# Reading a Trp Operon Repressor Interface, One Mutation at a Time

The target is the Trp operon repressor from Fastidiosibacteraceae, possibly one domain of it, and the binder is an antibody Fv with a heavy chain (HC) and a light chain (LC).

Target sequence: MIMESNWKSLVKLLQQTNDETEMTKLLDFLFTLEEKHQISNRYALAELMILGEKPQREIAKNLGVSISTVTRCSNALKVLPDEIKQKFIQPQSQKS

Starting binder sequence: VH: QVQLQQSGPDVVRPGVSVKISCKGSGYTDAFDWVHWVKQSHAKSLEWIGVILIKYSATKYNQKFKGKAAITVDKSSSTAYLELARLTSEDSAIYYCASSHKIGAMEYWGQGTSVTVSS VL: DIVLTQSPATLSVTPGDSVSLSCRASQTVNNYLHWYQQKSHESPRLLIKYASTLESGIPSRFSGSGSGTDFTLSINSVETEDFGMYFCQQTKSLLVTFGAGTKLELK

The two are predicted to dock like this:
Amino acid sequence: MIMESNWKSLVKLLQQTNDETEMTKLLDFLFTLEEKHQISNRYALAELMILGEKPQREIAKNLGVSISTVTRCSNALKVLPDEIKQKFIQPQSQKS
Amino acid sequence: QVQLQQSGPDVVRPGVSVKISCKGSGYTDAFDWVHWVKQSHAKSLEWIGVILIKYSATKYNQKFKGKAAITVDKSSSTAYLELARLTSEDSAIYYCASSHKIGAMEYWGQGTSVTVSS
Amino acid sequence: DIVLTQSPATLSVTPGDSVSLSCRASQTVNNYLHWYQQKSHESPRLLIKYASTLESGIPSRFSGSGSGTDFTLSINSVETEDFGMYFCQQTKSLLVTFGAGTKLELK
């Protein structure tokens, strides 16, 4: 399907972008300001939920998002493979 | 450049609490995840827990839940370890250390000796 | 808990010898294994991160190898300043753990 093909092409474009400045310019083009805020909040939610010590209501208050947003992210994390969850809390691994 | 400066040694009686400070200076980016580590007479290192500075979010070793409380004052770039209801088993050197995310501890404080004596 | 077992407990050497220190994990830690040196009356110092990456400012006579459960710290041509304790540490788990250490001492 055309939408899935465009998505795969986007993933490949991101995968081949290694420079932080170029990546930032690319993401600034691809996302509106609101979309960037939403994605940034999803990243923060993932990090806090994987750490696992804060109650969901406190997370929602700290990030200024609804409880339902936190619950949806929590449910999404439950099915995420562990090696992908690690990417939110581990530094980038180095390749020789 | 990055330095973690800890508060000085404490000699205290059993049953009281102690609060150790760890002040970061240099690159503020390096004061990201701050760990606390206990080193006992046996030279063994035990991880107490960590605080993610940005959100004041903590994770503790289960062994130290109820004994240790980790906090931060972001305006002064100072993390704290409070140890409650001290016993002789709490006598140790306590280190703070910082990492980028849950990674290698790249910077270490000089250590704070706590001695619990009757 | 991920248990890290270091061997030997003590290693007595003459300066100029080359040595290897072992760290074995009770379950895989991938490459999230780090090595620290602690000299008498000093804080630990990071030597090797992520199994094999030499930390900036550490002499090239130090090297690390291994992945998964079996890891080695190697010191090529030990110098007198190298005597002290060596600890391995894993950060694959949010419950961070250390090995009990290997003491490197003058024979």

Every structure here is a computed model, and whether a change raises, lowers or preserves binding is also judged by computation, not by measurement. Residues are numbered sequentially along each chain.

## 1. LC Y32M

LC Y32 sits in CDR-L1, where its ring rests against the target's Q90. The mutation swaps it for methionine, which is slimmer, more flexible and not aromatic.

The predicted binding call is improved relative to the starting design, so Y32M is carried forward into the template. M32 now lies against target Q92 instead of Q90. Elsewhere, HC K101 gains a salt bridge with target E47. A likely reason is that the flexible side chain suits this glutamine-rich patch better than a rigid ring.

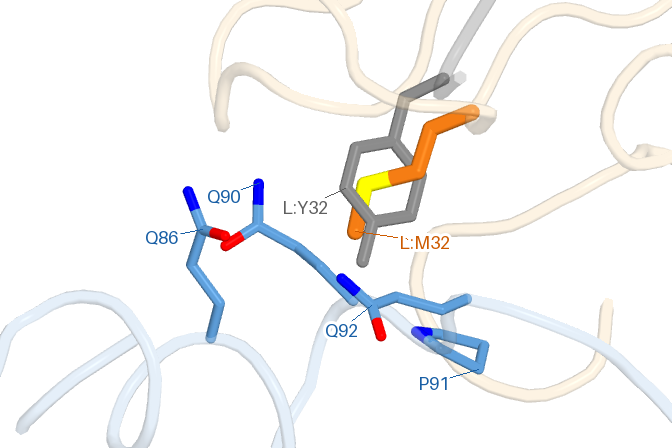
Close-up of LC Y32M with target residues Q86, Q90, P91 and Q92; the old side chain is gray, the new one orange and the target blue. The close-ups each come from a single predicted structure, whose polar contacts are dashed; the text goes by what most predictions agree on, which may be fewer bonds.

## 2. HC L52F, LC N30H and LC L94I

Three mutations arrive together. HC L52, in CDR-H2, only grazes target E47 and L48. LC N30, in CDR-L1, lightly meets Q86 and Q92. LC L94, in CDR-L3, has firmer contact with I89 and Q90.

Taken together, the three mutations are predicted to disfavor binding strongly, and the template stays as it was. The model does not place this variant reliably, so there are no new contacts to interpret, and the loss can't be assigned to any one change.

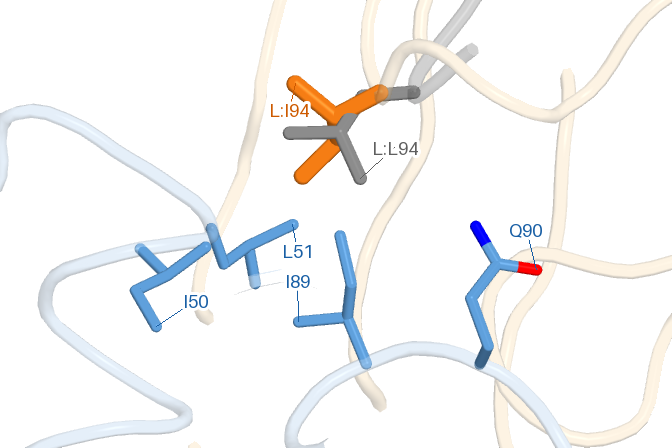
Close-up of LC L94I with target residues I50, L51, I89 and Q90.

## 3. HC S56D and LC M32Y

HC S56, in CDR-H2, sits at the edge of the interface near target K54. The second mutation returns LC M32, now against Q92, to the original tyrosine.

Model output for the pair: impaired predicted binding to the target. The template is kept. D56 makes a backbone H-bond to K54, but Y32 goes back to Q90, and LC N31 and LC Y50 lose H-bonds to the backbone of Q92 and P91. The result agrees with the first design's preference for methionine, though S56D may contribute too.

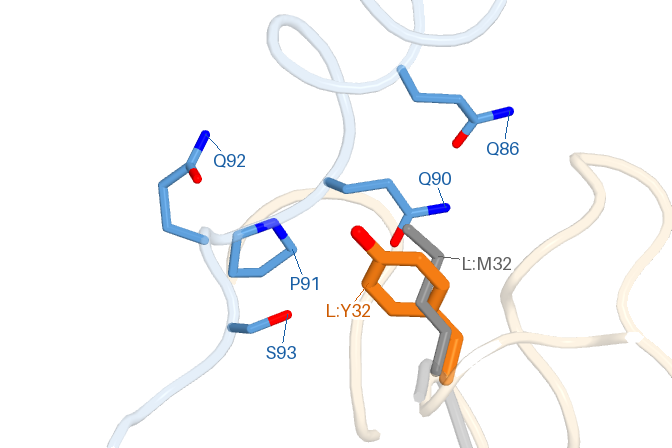
Close-up of LC M32Y with target residues Q86, Q90, P91, Q92 and S93.

## 4. HC I53V

HC I53 is in CDR-H2 but has no lasting contact with the target. Valine is the same kind of side chain, one carbon shorter.

The predicted binding call is unchanged relative to the template, which stays as it is. V53 makes no lasting contact either. A small change between two greasy side chains, away from the target, would be expected to matter little.

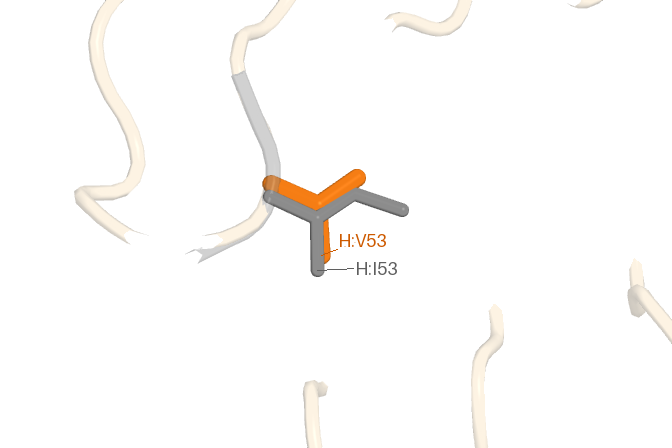
Close-up of HC I53V; no target residue is close enough to be drawn.

## 5. HC I102A and LC L94Q

HC I102, in CDR-H3, covers target I89 and pairs with it backbone to backbone. LC L94 reaches I89 as well, along with Q90. One mutation trims the first side chain to alanine; the other makes the second polar.

Together, these mutations are predicted to disfavor binding by a wide margin, and the template stands. The variant has no reliable modelled pose. Both changes remove greasy surface facing I89, which may be the cause, but their effects can't be separated.

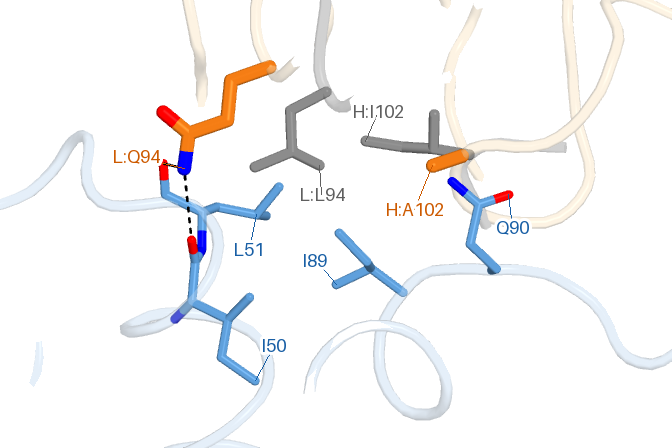
Close-up of HC I102A and LC L94Q with target residues I50, L51, I89 and Q90.

## 6. HC Y55V

HC Y55, in CDR-H2, lies over target A44, L48 and L63, and its backbone H-bonds to K54 and N62. Valine keeps the greasy character but loses the ring.

Model output for Y55V: impaired predicted binding to the target. The template stays. V55 still touches L48 and L63 but no longer A44, and both backbone H-bonds disappear. Valine is probably too small to cover the patch.

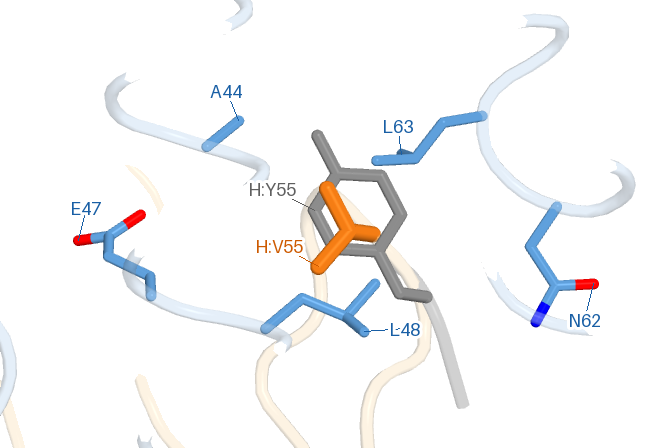
Close-up of HC Y55V with target residues A44, E47, L48, N62 and L63.

## 7. HC W33K

HC W33, in CDR-H1, spreads over target L51 and I89. Lysine replaces that broad aromatic surface with a long, positively charged chain.

The predicted binding call is much weakened relative to the template, which is retained. K33 does form a salt bridge with target E47, but its contacts with L51 and I89 are gone. The new charge pair seems not to repay the lost aromatic surface.

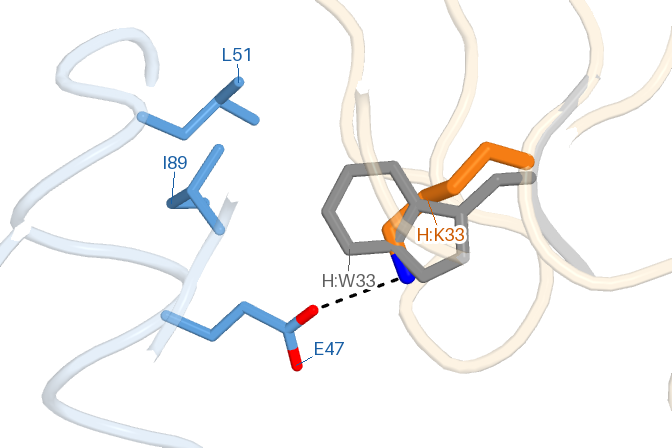
Close-up of HC W33K with target residues E47, L51 and I89.

## 8. HC I102F

This mutation returns to HC I102, which covers target I89 and pairs with its backbone. Phenylalanine is bigger and aromatic.

Taken on its own, I102F is predicted to disfavor binding, so the template is unchanged. F102 keeps the backbone pairing and the I89 contact, and even adds Q90. The losses are elsewhere: HC K101 gives up its salt bridge with E47, and HC H100 leaves Q94. The larger ring may disturb its neighbours, though the contacts don't settle it.

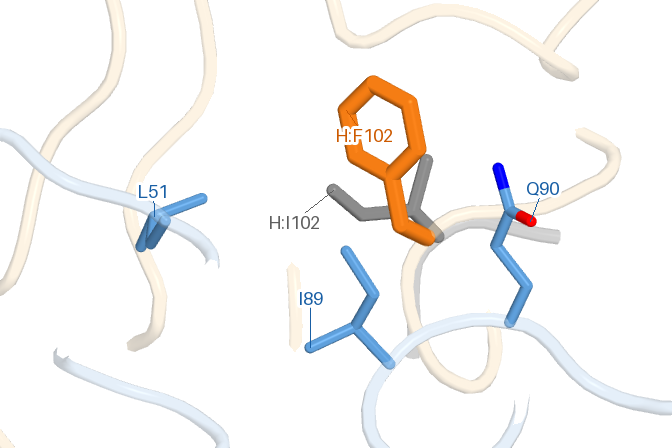
Close-up of HC I102F with target residues L51, I89 and Q90.

## 9. HC H100L and LC L94Y

HC H100, in CDR-H3, touches target P91 and Q94. LC L94 meets I89 and Q90. One position gains a greasy side chain, the other an aromatic one.

Model output for the pair: impaired predicted binding to the target. The template holds. L100 keeps P91 but loses Q94, while Y94 reaches I50, Q86 and I89. HC K101 loses its salt bridge with E47, which may be part of the cost. Which mutation is responsible remains open.

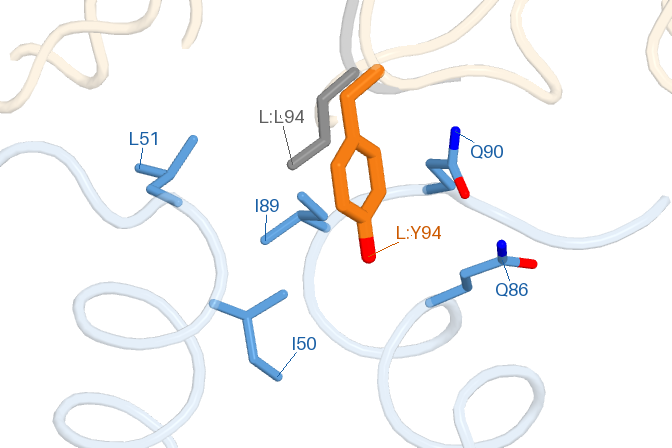
Close-up of LC L94Y with target residues I50, L51, Q86, I89 and Q90.

## 10. HC Y55E and HC I102Y

HC Y55 covers target A44, L48 and L63; HC I102 covers I89. The mutations put a negative charge at the first position and a large polar ring at the second.

The predicted binding call is much weakened relative to the template, which stays in place. No dependable pose emerges. A charge facing a greasy patch is a plausible problem, but I102Y could share the blame.

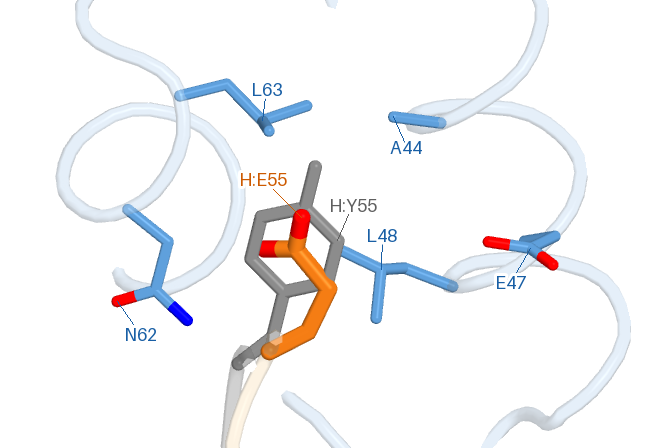
Close-up of HC Y55E, laid onto the earlier design's pose, with target residues A44, E47, L48, N62 and L63.

## 11. HC Y55S

Here HC Y55 changes alone, to serine, which is small and polar. At stake are the contacts with target A44, L48 and L63 and the backbone H-bonds to K54 and N62.

Taken on its own, Y55S is predicted to disfavor binding strongly, and the template remains. S55 touches only L48, and both backbone H-bonds are lost. Serine probably offers too little surface to cover the patch.

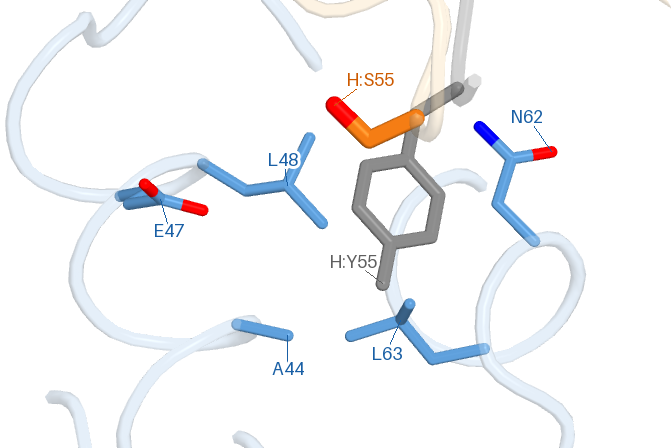
Close-up of HC Y55S with target residues A44, E47, L48, N62 and L63.

## 12. HC H100Y and LC K92Y

HC H100 touches target P91 and Q94. LC K92, in CDR-L3, lies against Q86 and makes a backbone H-bond to Q90. Both become tyrosine.

Model output for the pair: improved predicted binding to the target. Both mutations join the template. Y100 stays on P91 without Q94; Y92 keeps Q86 and makes backbone H-bonds to both Q86 and Q90. Tyrosine's broad ring may suit these surfaces, but the gain can't be divided between the two.

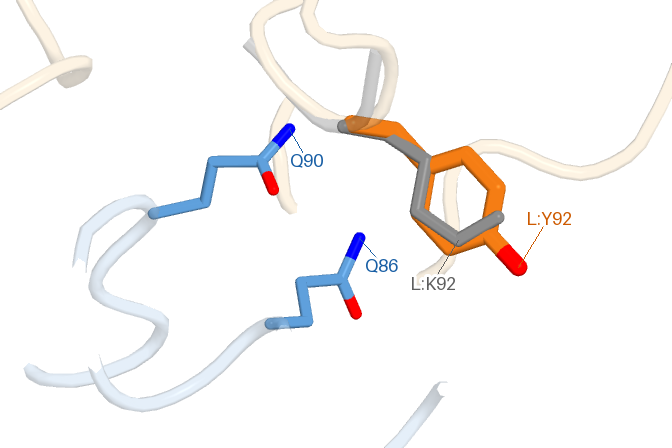
Close-up of LC K92Y with target residues Q86 and Q90.

## 13. HC L52Y, HC I53V and LC K49H

HC L52 now rests on target E47. HC I53 still has no lasting contact, and neither does LC K49, a framework residue.

The predicted binding call is improved relative to the template, and all three mutations are carried forward. Y52 H-bonds to E47 and also covers L48, H49 meets Q94, and HC D29 gains a salt bridge with K95. Tyrosine's mix of ring and polar group plausibly suits E47 beside L48. I53V was neutral alone in an earlier template, but the individual shares remain unknown.

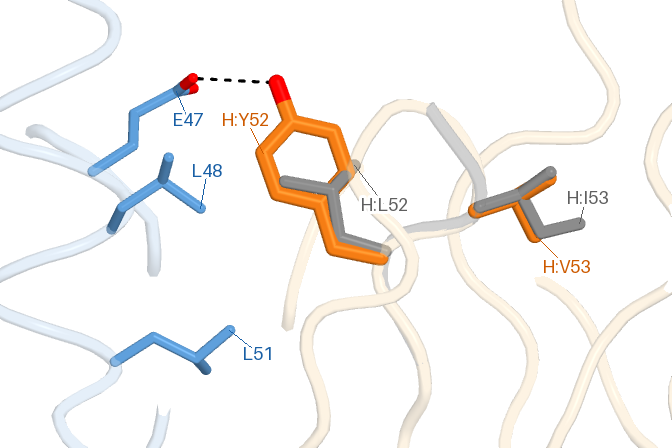
Close-up of HC L52Y and HC I53V with target residues E47, L48 and L51.

## 14. HC Y55R

HC Y55 still covers target A44, L48 and L63, with a backbone H-bond to K54. Arginine is long enough to reach, but positively charged.

Taken on its own, Y55R is predicted to disfavor binding, and the template is kept. R55 holds on to L48 only, and the salt bridge between HC D29 and K95 is lost. Length seems not to make up for placing a charge against a greasy patch.

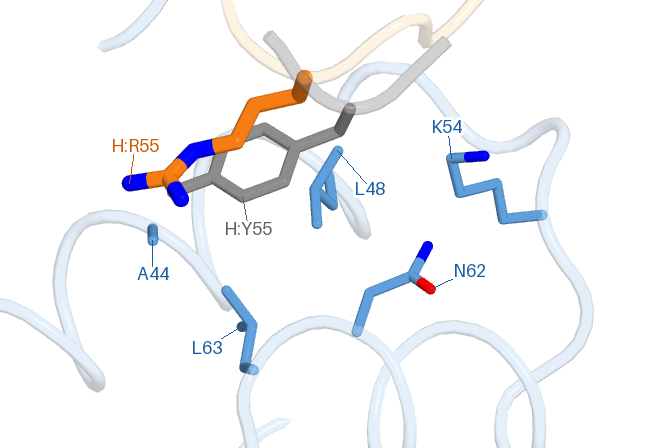
Close-up of HC Y55R with target residues A44, L48, K54, N62 and L63.

## 15. HC Y52V and HC S56G

HC Y52 H-bonds to target E47 and lies against E47 and L48. HC S56 remains at the edge, near K54. Valine and glycine take their places.

Model output for the pair: severely impaired predicted binding to the target. The template stays. V52 loses E47 and L48 and only skims L51, while G56 sits much as serine did. The lost polar contact with E47 may matter, although S56G is not tested separately.

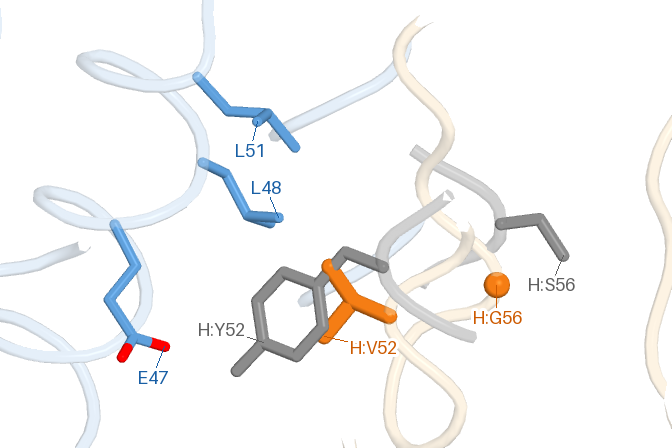
Close-up of HC Y52V and HC S56G with target residues E47, L48 and L51.

## 16. HC Y55F, HC S56N and LC L94P

Phenylalanine keeps the ring of HC Y55 but drops its hydroxyl. HC S56N enlarges a polar edge residue near target K54. LC L94P replaces the leucine that meets I89 and Q90.

The predicted binding call is much weakened relative to the template, which is unchanged. F55 retains only L48, N56 stays peripheral, and P94 has no lasting contact. Losing the leucine's greasy contact with I89 may contribute, but the three effects can't be told apart.

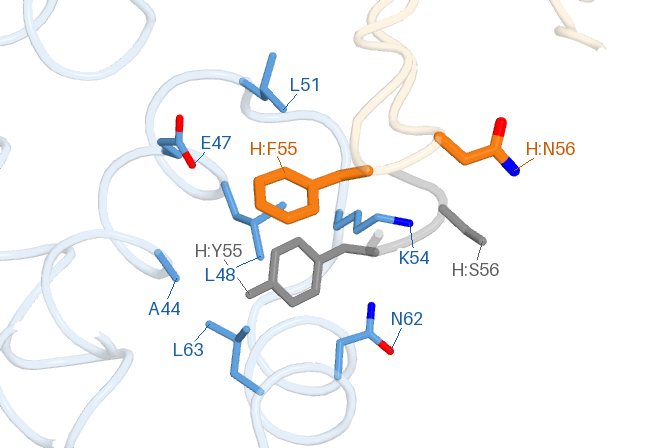
Close-up of HC Y55F and HC S56N with target residues A44, E47, L48, L51, K54, N62 and L63.

## The best design

The best design is the template from the thirteenth trial. It carries HC L52Y, I53V and H100Y with LC Y32M, K49H and K92Y, and its predicted binding is far better than the starting design's.

Final binder sequence: VH: QVQLQQSGPDVVRPGVSVKISCKGSGYTDAFDWVHWVKQSHAKSLEWIGVIYVKYSATKYNQKFKGKAAITVDKSSSTAYLELARLTSEDSAIYYCASSYKIGAMEYWGQGTSVTVSS VL: DIVLTQSPATLSVTPGDSVSLSCRASQTVNNMLHWYQQKSHESPRLLIHYASTLESGIPSRFSGSGSGTDFTLSINSVETEDFGMYFCQQTYSLLVTFGAGTKLELK

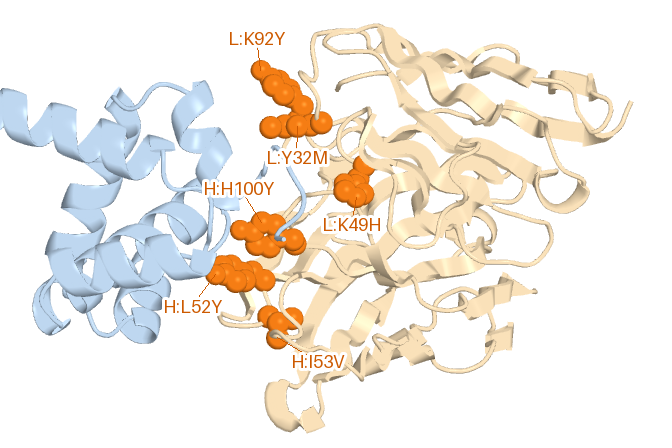
The whole final complex, with the target pale blue, the binder pale orange and the side chains that differ from the start shown as orange spheres.

## What this target wants from a binder

The predictions favor a broad aromatic at HC 33, over L51 and I89, and tyrosine at HC 55, over A44, L48 and L63. At 55, valine, serine and arginine each fall short alone; glutamate and phenylalanine also fail, but only in combinations. Avoid small or charged side chains there.

Around I89, keep isoleucine at HC 102 and leucine at LC 94. Phenylalanine at 102 is worse by itself, while the evidence for LC 94 comes entirely from combined mutations.

Tyrosine at HC 52 looks well suited to E47 and L48, and tyrosines at HC 100 and LC 92 to P91 and Q86, again with shared credit. Methionine is favored at LC 32, beside the glutamines. HC K101, never varied here, bridges to E47 in the final model and seems worth protecting. HC 53 tolerates valine, and no change at HC 56 has yet appeared in a winning design.